# Substitutions in an antibody Fv against a STAS domain

The target is a STAS domain-containing protein from Sphingomonadaceae.

Target sequence: MTSITLPERCDRAAAEALLPEMLAALGSGPLEIDARECRQIGQAMLQLLVSARQTGDGAVILPSDALSEAAALTGLADELFSGVLA

Starting Fv, numbered sequentially along each chain: VH: QVQLQQSGPRLVRPSQTLSLTCAISGDSITNRRIFWSWIRQSPSRGLEWLGRTNYSSRWDNDYAVSVKSRITVNPDTSRNQFTLQLNSVTPEDTALYYCARMVVIRRSNDNDLAYWGQGTLVTVSS VL: QSALTQPASVSGSPGQSITISCTGTSSDAAYGRYVSWYQQHPDKAPKVLLYEVSKRPSGVSSRFSGSKSGNTASLTISGLQAEDQADYHCSSIAKGFTWVFGGGTKLTVL

All structures and binding effects described here are computed predictions, and none has been measured.

## Candidate 1: L:S27N and L:Y34I

L:Ser27 makes a backbone hydrogen bond to Arg36 (H: and L: mark the antibody chains; target residues have no prefix). L:Tyr34 lies against Val60, Ile61, Phe81 and Val84 and hydrogen-bonds to the Ile61 backbone.

The candidate underperforms the starting design in silico, so the start remains the running best. L:Asn27 keeps its bond, but L:Ile34 reaches only Val84. Losing the tyrosine's ring and hydroxyl is the likely cost.

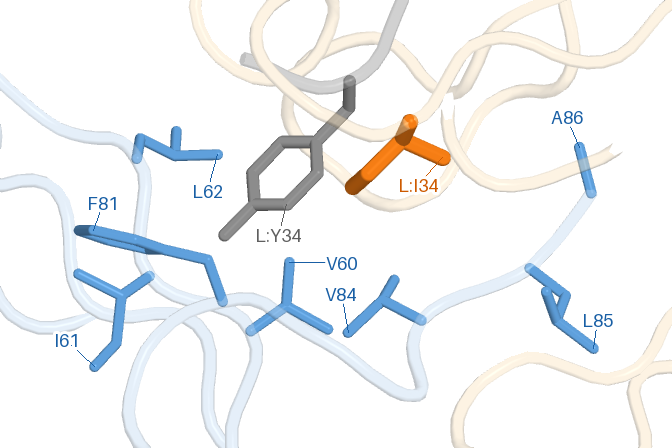
L:Y34I near Val60, Ile61, Phe81 and Val84, with the old side chain gray, the new one orange and target residues blue. Here and below, any dashes link polar atoms that lie close in one sampled model; the text follows the consensus of the predictions, so the two can differ.

## Candidate 2: H:D60S, L:K55R and L:G96Y

H:Asp60 has no steady contact, L:Lys55 grazes Ser82, and L:Gly96 bonds through its backbone to Glu32.

In silico the candidate ties with the running best and is not kept. L:Tyr96 preserves the backbone bond and adds contact with Ser3, while the other new residues only brush the target. The L:Ser27 bond to Arg36 disappears, perhaps offsetting that gain.

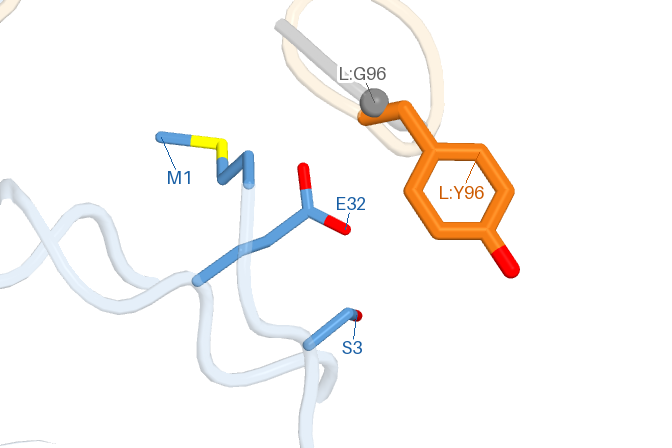
L:G96Y with target Met1, Ser3 and Glu32.

## Candidate 3: H:S57T and H:M102D

H:Ser57 skims Gly27 and Ser28, and H:Met102 has no stable partner on the target.

This pair underperforms in silico and is dropped. H:Thr57 behaves like the serine, and H:Asp102 just reaches Leu85, while light-chain contacts with Pro30, Arg36 and Ser68 are lost. A carboxylate beside a leucine may be unfavorable, though the substitutions are not tested separately.

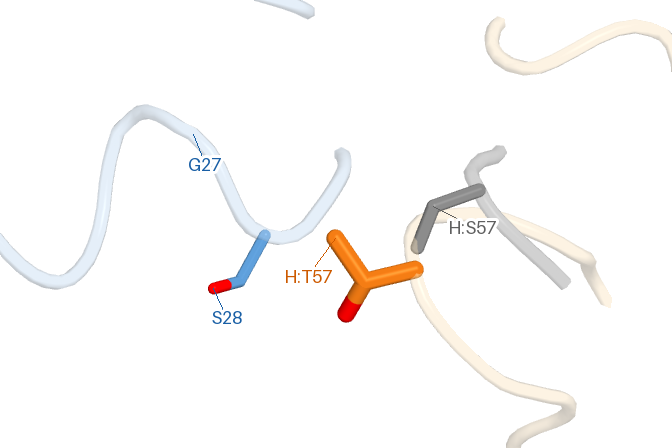
H:S57T beside target Gly27 and Ser28.

## Candidate 4: H:R106V and L:A30G

H:Arg106, in CDR-H3, rests against Gly83 and shares a main-chain hydrogen bond with it. L:Ala30 makes no steady contact.

The candidate outperforms the start in silico and becomes the running best. H:Val106 retains both Gly83 interactions and adds Leu85, and L:Ile93 gains Ala86. A compact hydrophobic side chain plausibly suits the target's nonpolar tail, although L:Gly30, still without a partner, could contribute indirectly.

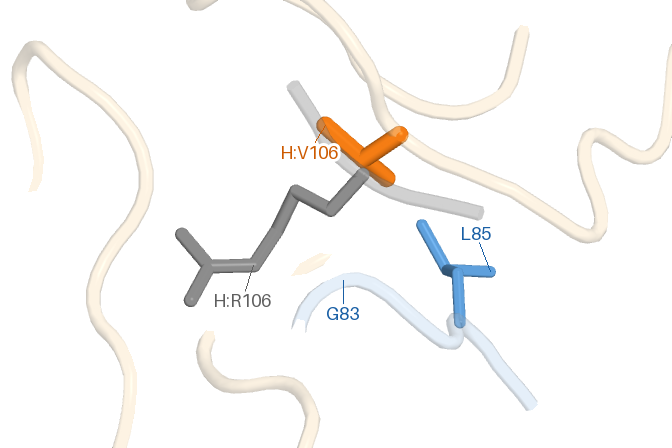
H:R106V with target Gly83 and Leu85.

## Candidate 5: H:S56R, L:R33T and L:F97N

H:Ser56 touches Ser28, and L:Arg33 bonds to Ser68 and leans on Phe81. L:Phe97, in CDR-L3, covers Met1, Pro30, Leu31, Glu32 and Val60.

The combination underperforms by a wide margin in silico and is discarded. H:Arg56 gains contacts around the target's N-terminus, and L:Thr33 trades Ser68 for Pro63. L:Asn97, however, has only Met1 and a backbone bond to Glu32. Uncovering this largely hydrophobic patch probably outweighs the gains.

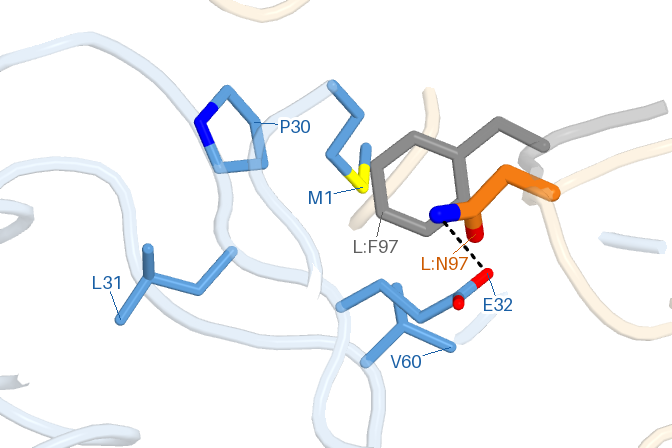
L:F97N among target Met1, Pro30, Leu31, Glu32 and Val60.

## Candidate 6: L:S36F and L:A94K

L:Ser36 touches the terminal Ala86 and hydrogen-bonds to its backbone. L:Ala94 lightly contacts Glu32.

In silico this underperforms severely, leaving the running best unchanged. L:Phe36 meets Val84, Leu85 and Ala86, but both its own position and L:Ser91 lose their bonds to Ala86. L:Lys94 stays peripheral. The ring likely crowds a polar site that holds the end of the target chain.

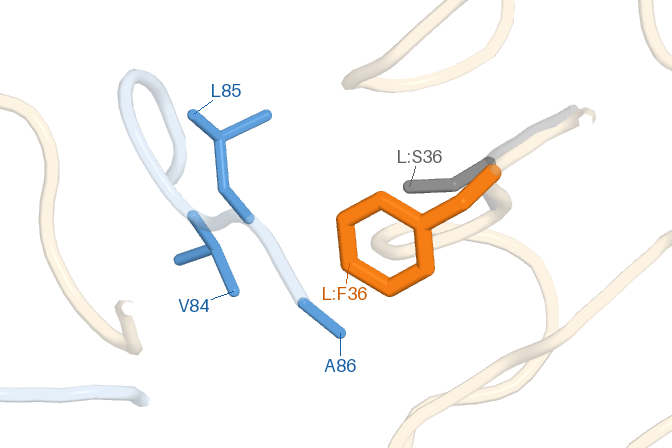
L:S36F next to target Val84, Leu85 and Ala86.

## Candidate 7: H:V106S, H:L113F and L:R33W

H:Val106 contacts Gly83 and Leu85, H:Leu113 contacts Leu85, and L:Arg33 engages Ser68 and Phe81.

The candidate runs level in silico and is not adopted. H:Ser106 keeps the main-chain bond and Leu85, suggesting that valine is not essential there. H:Phe113 also retains Leu85, and L:Trp33 adds Pro63 and Ala77 to the arginine's partners. The broader contact brings no net predicted benefit in this combination.

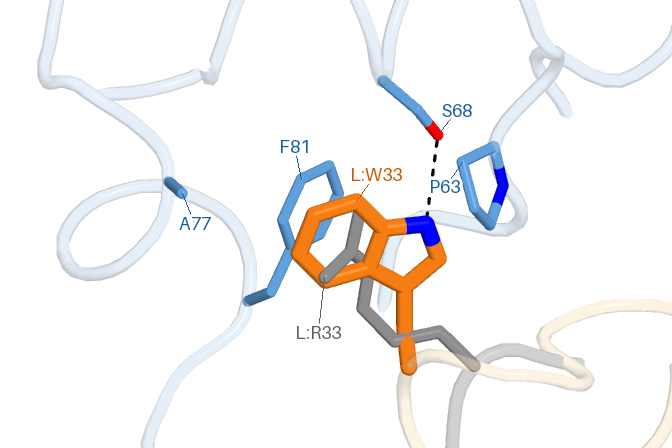
L:R33W with target Pro63, Ser68, Ala77 and Phe81.

## Candidate 8: H:R52K and L:R33K

H:Arg52 only brushes Met1, while L:Arg33 has its Ser68 bond and Phe81 contact.

Performance in silico is essentially unchanged, and the running best stands. H:Lys52 has no steady contact, and L:Lys33 gives up Ser68 while lying against Pro63 and Phe81. The Ser68 hydrogen bond therefore seems dispensable.

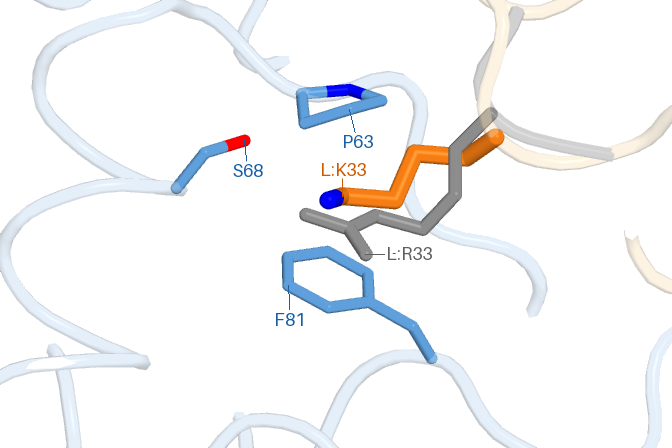
L:R33K near target Pro63, Ser68 and Phe81.

## Candidate 9: H:V104D and H:R107Y

In CDR-H3, H:Val104 sits against Val60 and pairs its backbone with Leu85. H:Arg107 bonds to the Gly56 backbone and touches Asp57.

This candidate greatly underperforms in silico and is set aside. No reliable pose emerges, so new contacts cannot be assigned. Burying an aspartate next to Val60 would be costly, but the loss of the arginine may matter too.

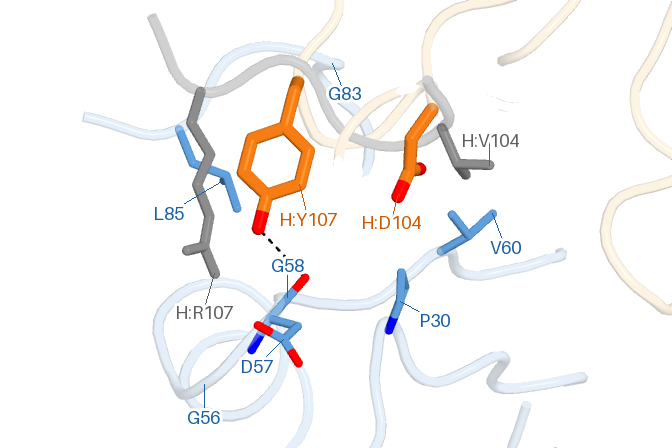
H:V104D and H:R107Y with target Gly56, Asp57, Val60 and Leu85.

## Candidate 10: L:Y51M, L:S92F and L:F97Y

The framework residue L:Tyr51 contacts Leu85, L:Ser92 grazes Ala86, and L:Phe97 covers the patch around Pro30.

Together the substitutions underperform heavily in silico, and none is kept. The pose shifts, breaking the CDR-H3 main-chain bonds to Gly83 and Leu85. L:Met51 and L:Phe92 have no steady contacts, and L:Tyr97 retains only Val60. Added bulk near the target's tail is one possible cause.

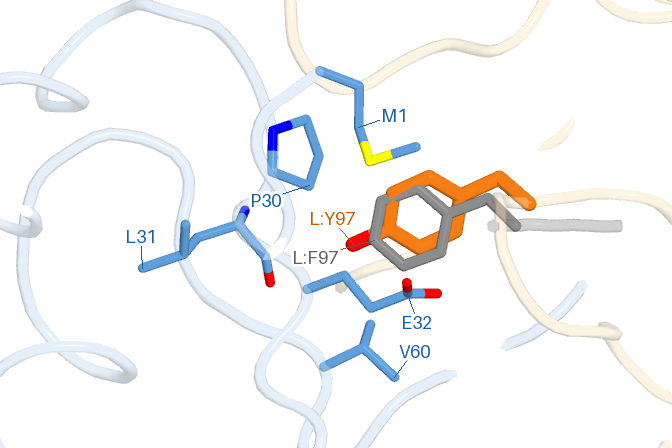
L:F97Y with target Met1, Pro30, Leu31, Glu32 and Val60.

## Candidate 11: L:R33Q, L:Y34D and L:G96Y

L:Arg33 engages Ser68 and Phe81, L:Tyr34 spans Val60, Ile61, Phe81 and Val84, and L:Gly96 bonds to Glu32.

The running best stays, as this candidate underperforms it sharply in silico. L:Gln33 keeps Ser68 and L:Tyr96 adds Met1 and Ser3, but L:Asp34 holds only Val84. Isoleucine shed the same contacts, and a charge on this hydrophobic surface probably compounds the loss.

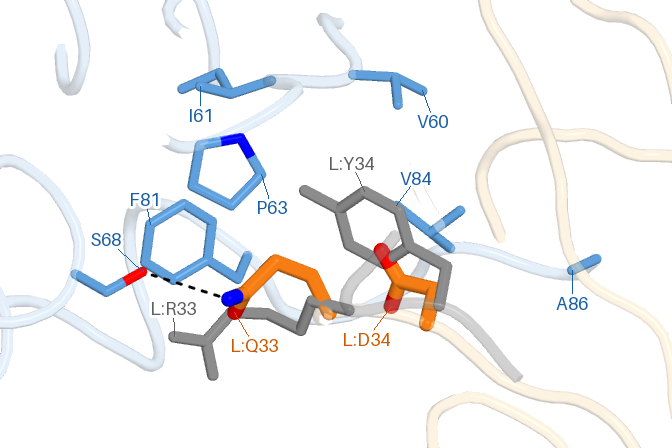
L:Y34D and L:R33Q near target Val60, Ile61, Ser68, Phe81 and Val84.

## Candidate 12: H:A114S, L:R33Y and L:G96Y

H:Ala114 has no steady contact. L:Arg33 still meets Ser68 and Phe81, and L:Gly96 offers only its backbone bond to Glu32.

In silico the candidate outperforms the running best, and all three substitutions carry forward. L:Tyr33 rests on Pro63, L:Tyr96 adds Ser3 while keeping the bond, and H:Ser114 brushes Leu85. The aromatic packing may help, but L:G96Y has also appeared in a tie and a loss, so credit belongs to the combination.

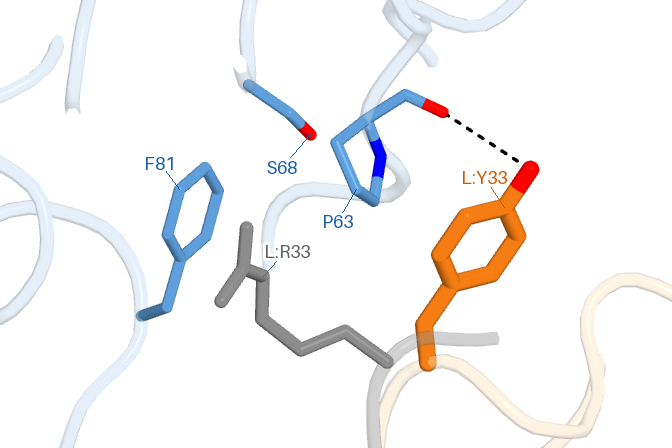
L:R33Y with target Pro63, Ser68 and Phe81.

## Candidate 13: H:S56L, H:I105M and L:Y34W

H:Ser56 touches Ser28, and H:Ile105 lies along Gly58, Ala59 and Val60. L:Tyr34 occupies its hydrophobic site, bonded to Ile61.

The set underperforms drastically in silico and is discarded. The prediction settles on no dependable pose, so contacts cannot explain the result. Tryptophan is larger than tyrosine and lacks its hydroxyl, which makes it a suspect, though the other changes could share the blame.

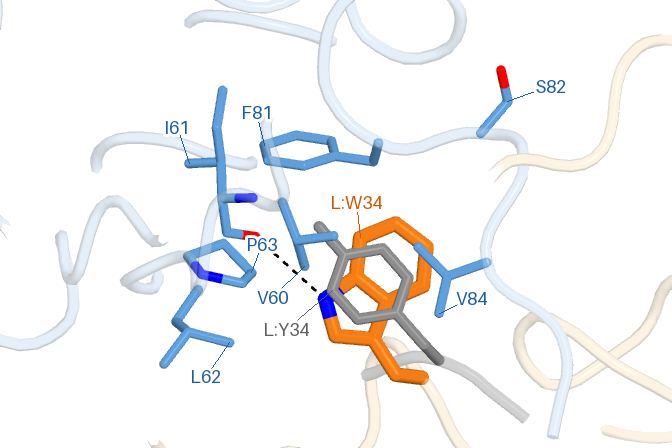
L:Y34W among target Val60, Ile61, Phe81 and Val84.

## Candidate 14: H:I105N, H:R107S and L:S92V

H:Ile105 covers Gly58 through Val60, H:Arg107 engages Gly56 and Asp57, and L:Ser92 skims Ala86.

By a large margin, the candidate underperforms in silico and is not retained. H:Asn105 bonds instead to Arg53 and the Gly83 backbone, while H:Ser107 and L:Val92 lack steady partners. The new polar bonds apparently fail to replace the loop's hold on the stretch from Gly56 to Val60.

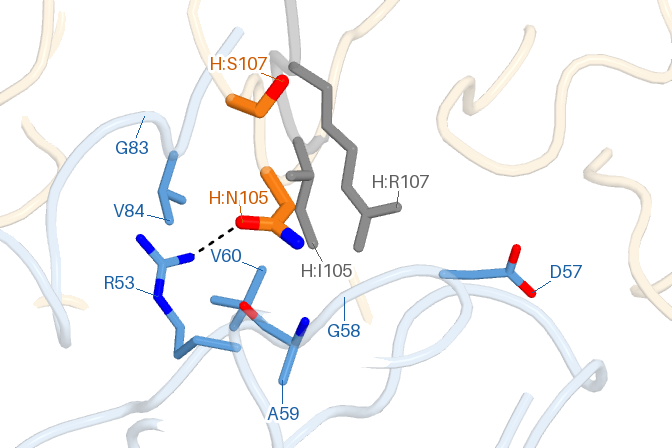
H:I105N and H:R107S with target Arg53, Asp57, Val60 and Gly83.

## Candidate 15: H:N54Q, L:K55R and L:K95R

H:Asn54 grazes Met1, and L:Lys55 has no steady contact. L:Lys95 forms a salt bridge with Asp34, touches Leu62 and sits near the like-charged Arg36.

This candidate outperforms in silico and takes over as the running best. L:Arg95 bridges both Glu32 and Asp34 and hydrogen-bonds to Ser3, though Arg36 remains close. The other new residues make only glancing contacts, and L:Glu52 gains a main-chain bond to Val84. The broad guanidinium group serving both acids is a likely explanation, but it is not tested alone.

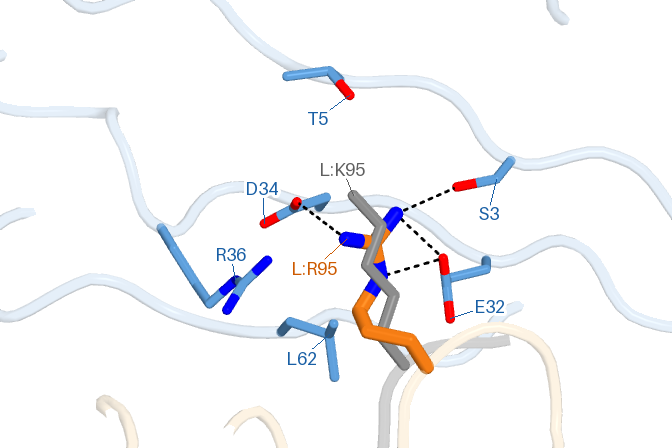
L:K95R with target Ser3, Glu32, Asp34 and Arg36.

## Candidate 16: H:S56E, L:R95L and L:F97Y

H:Ser56 contacts Ser28, L:Arg95 holds Ser3, Glu32 and Asp34, and L:Phe97 covers the Pro30 patch.

In silico the result underperforms steeply, and the running best is retained. H:Glu56 bonds to the Met1 backbone, and L:Tyr97 keeps most of its packing while bonding to the Pro30 and Leu31 backbones. L:Leu95 makes only faint contacts, so the missing salt bridges are the likeliest cost.

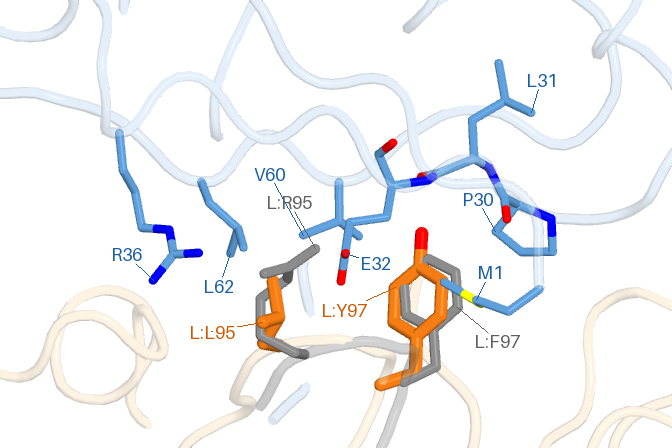
L:F97Y and L:R95L near target Pro30, Leu31, Glu32 and Arg36.

## Candidate 17: H:R107N, L:Y51N and L:I93L

H:Arg107 bonds to the Gly56 backbone, L:Tyr51 lies against Gly83 and Leu85, and L:Ile93 touches Ala86.

The candidate underperforms in silico and is dropped. H:Asn107 loses steady contact, L:Asn51 keeps only Leu85, and L:Leu93 switches to Val60. L:Val48 also releases Leu85, and L:Glu52 loses its Val84 bond, suggesting a less complete fit around the tail.

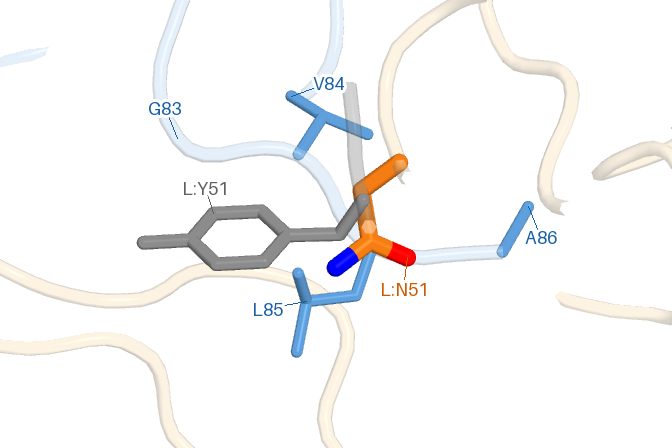
L:Y51N beside target Gly83, Val84, Leu85 and Ala86.

## The resulting design

Candidate 15 is the overall best and far outperforms the start in silico. It carries H:N54Q, H:R106V, H:A114S, L:A30G, L:R33Y, L:K55R, L:K95R and L:G96Y.

Its sequence: VH: QVQLQQSGPRLVRPSQTLSLTCAISGDSITNRRIFWSWIRQSPSRGLEWLGRTQYSSRWDNDYAVSVKSRITVNPDTSRNQFTLQLNSVTPEDTALYYCARMVVIVRSNDNDLSYWGQGTLVTVSS VL: QSALTQPASVSGSPGQSITISCTGTSSDAGYGYYVSWYQQHPDKAPKVLLYEVSRRPSGVSSRFSGSKSGNTASLTISGLQAEDQADYHCSSIARYFTWVFGGGTKLTVL

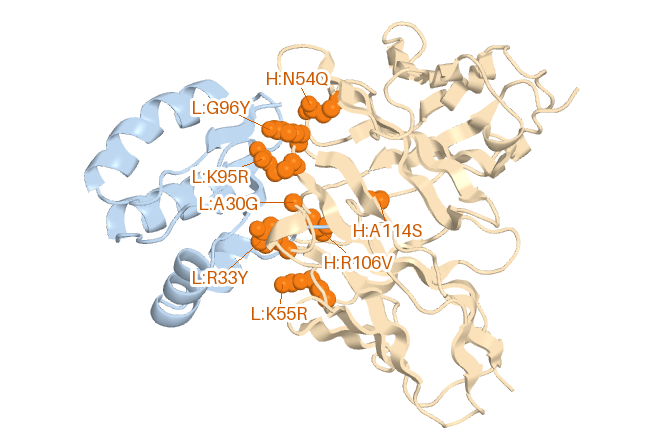
The whole final complex, with the target pale blue, the binder pale orange and side chains that differ from the start as orange spheres.

## What this target wants from a binder

The predictions favor a binder that encloses the target's tail, Gly83 to Ala86. H:Val104, H:Val106 and L:Glu52 pair with its backbone, while L:Val48 and L:Tyr51 flank Leu85. The hydroxyl-bearing L:Ser36, L:Tyr38 and L:Ser91 hydrogen-bond to Ala86.

On the adjoining hydrophobic surface, the models prefer L:Tyr34, which supplies both a ring and a bond to Ile61, together with L:Phe97 and aliphatic residues at H:104 and H:105. Arginine appears to suit L:95, opposite Glu32 and Asp34, and H:107, beside the Gly56 backbone. L:33 and L:96 are more permissive, with tyrosines at both in the best design.

Because the substitutions come in groups, individual penalties are inferred. Still, the predictions argue against replacing L:Tyr34 or L:Phe97, placing acids against the hydrophobic surface, enlarging L:Ser36 or L:Ser92, or removing the positive charge at L:95 or H:107. Extra peripheral contacts do not rescue predicted binding when these central interactions are lost.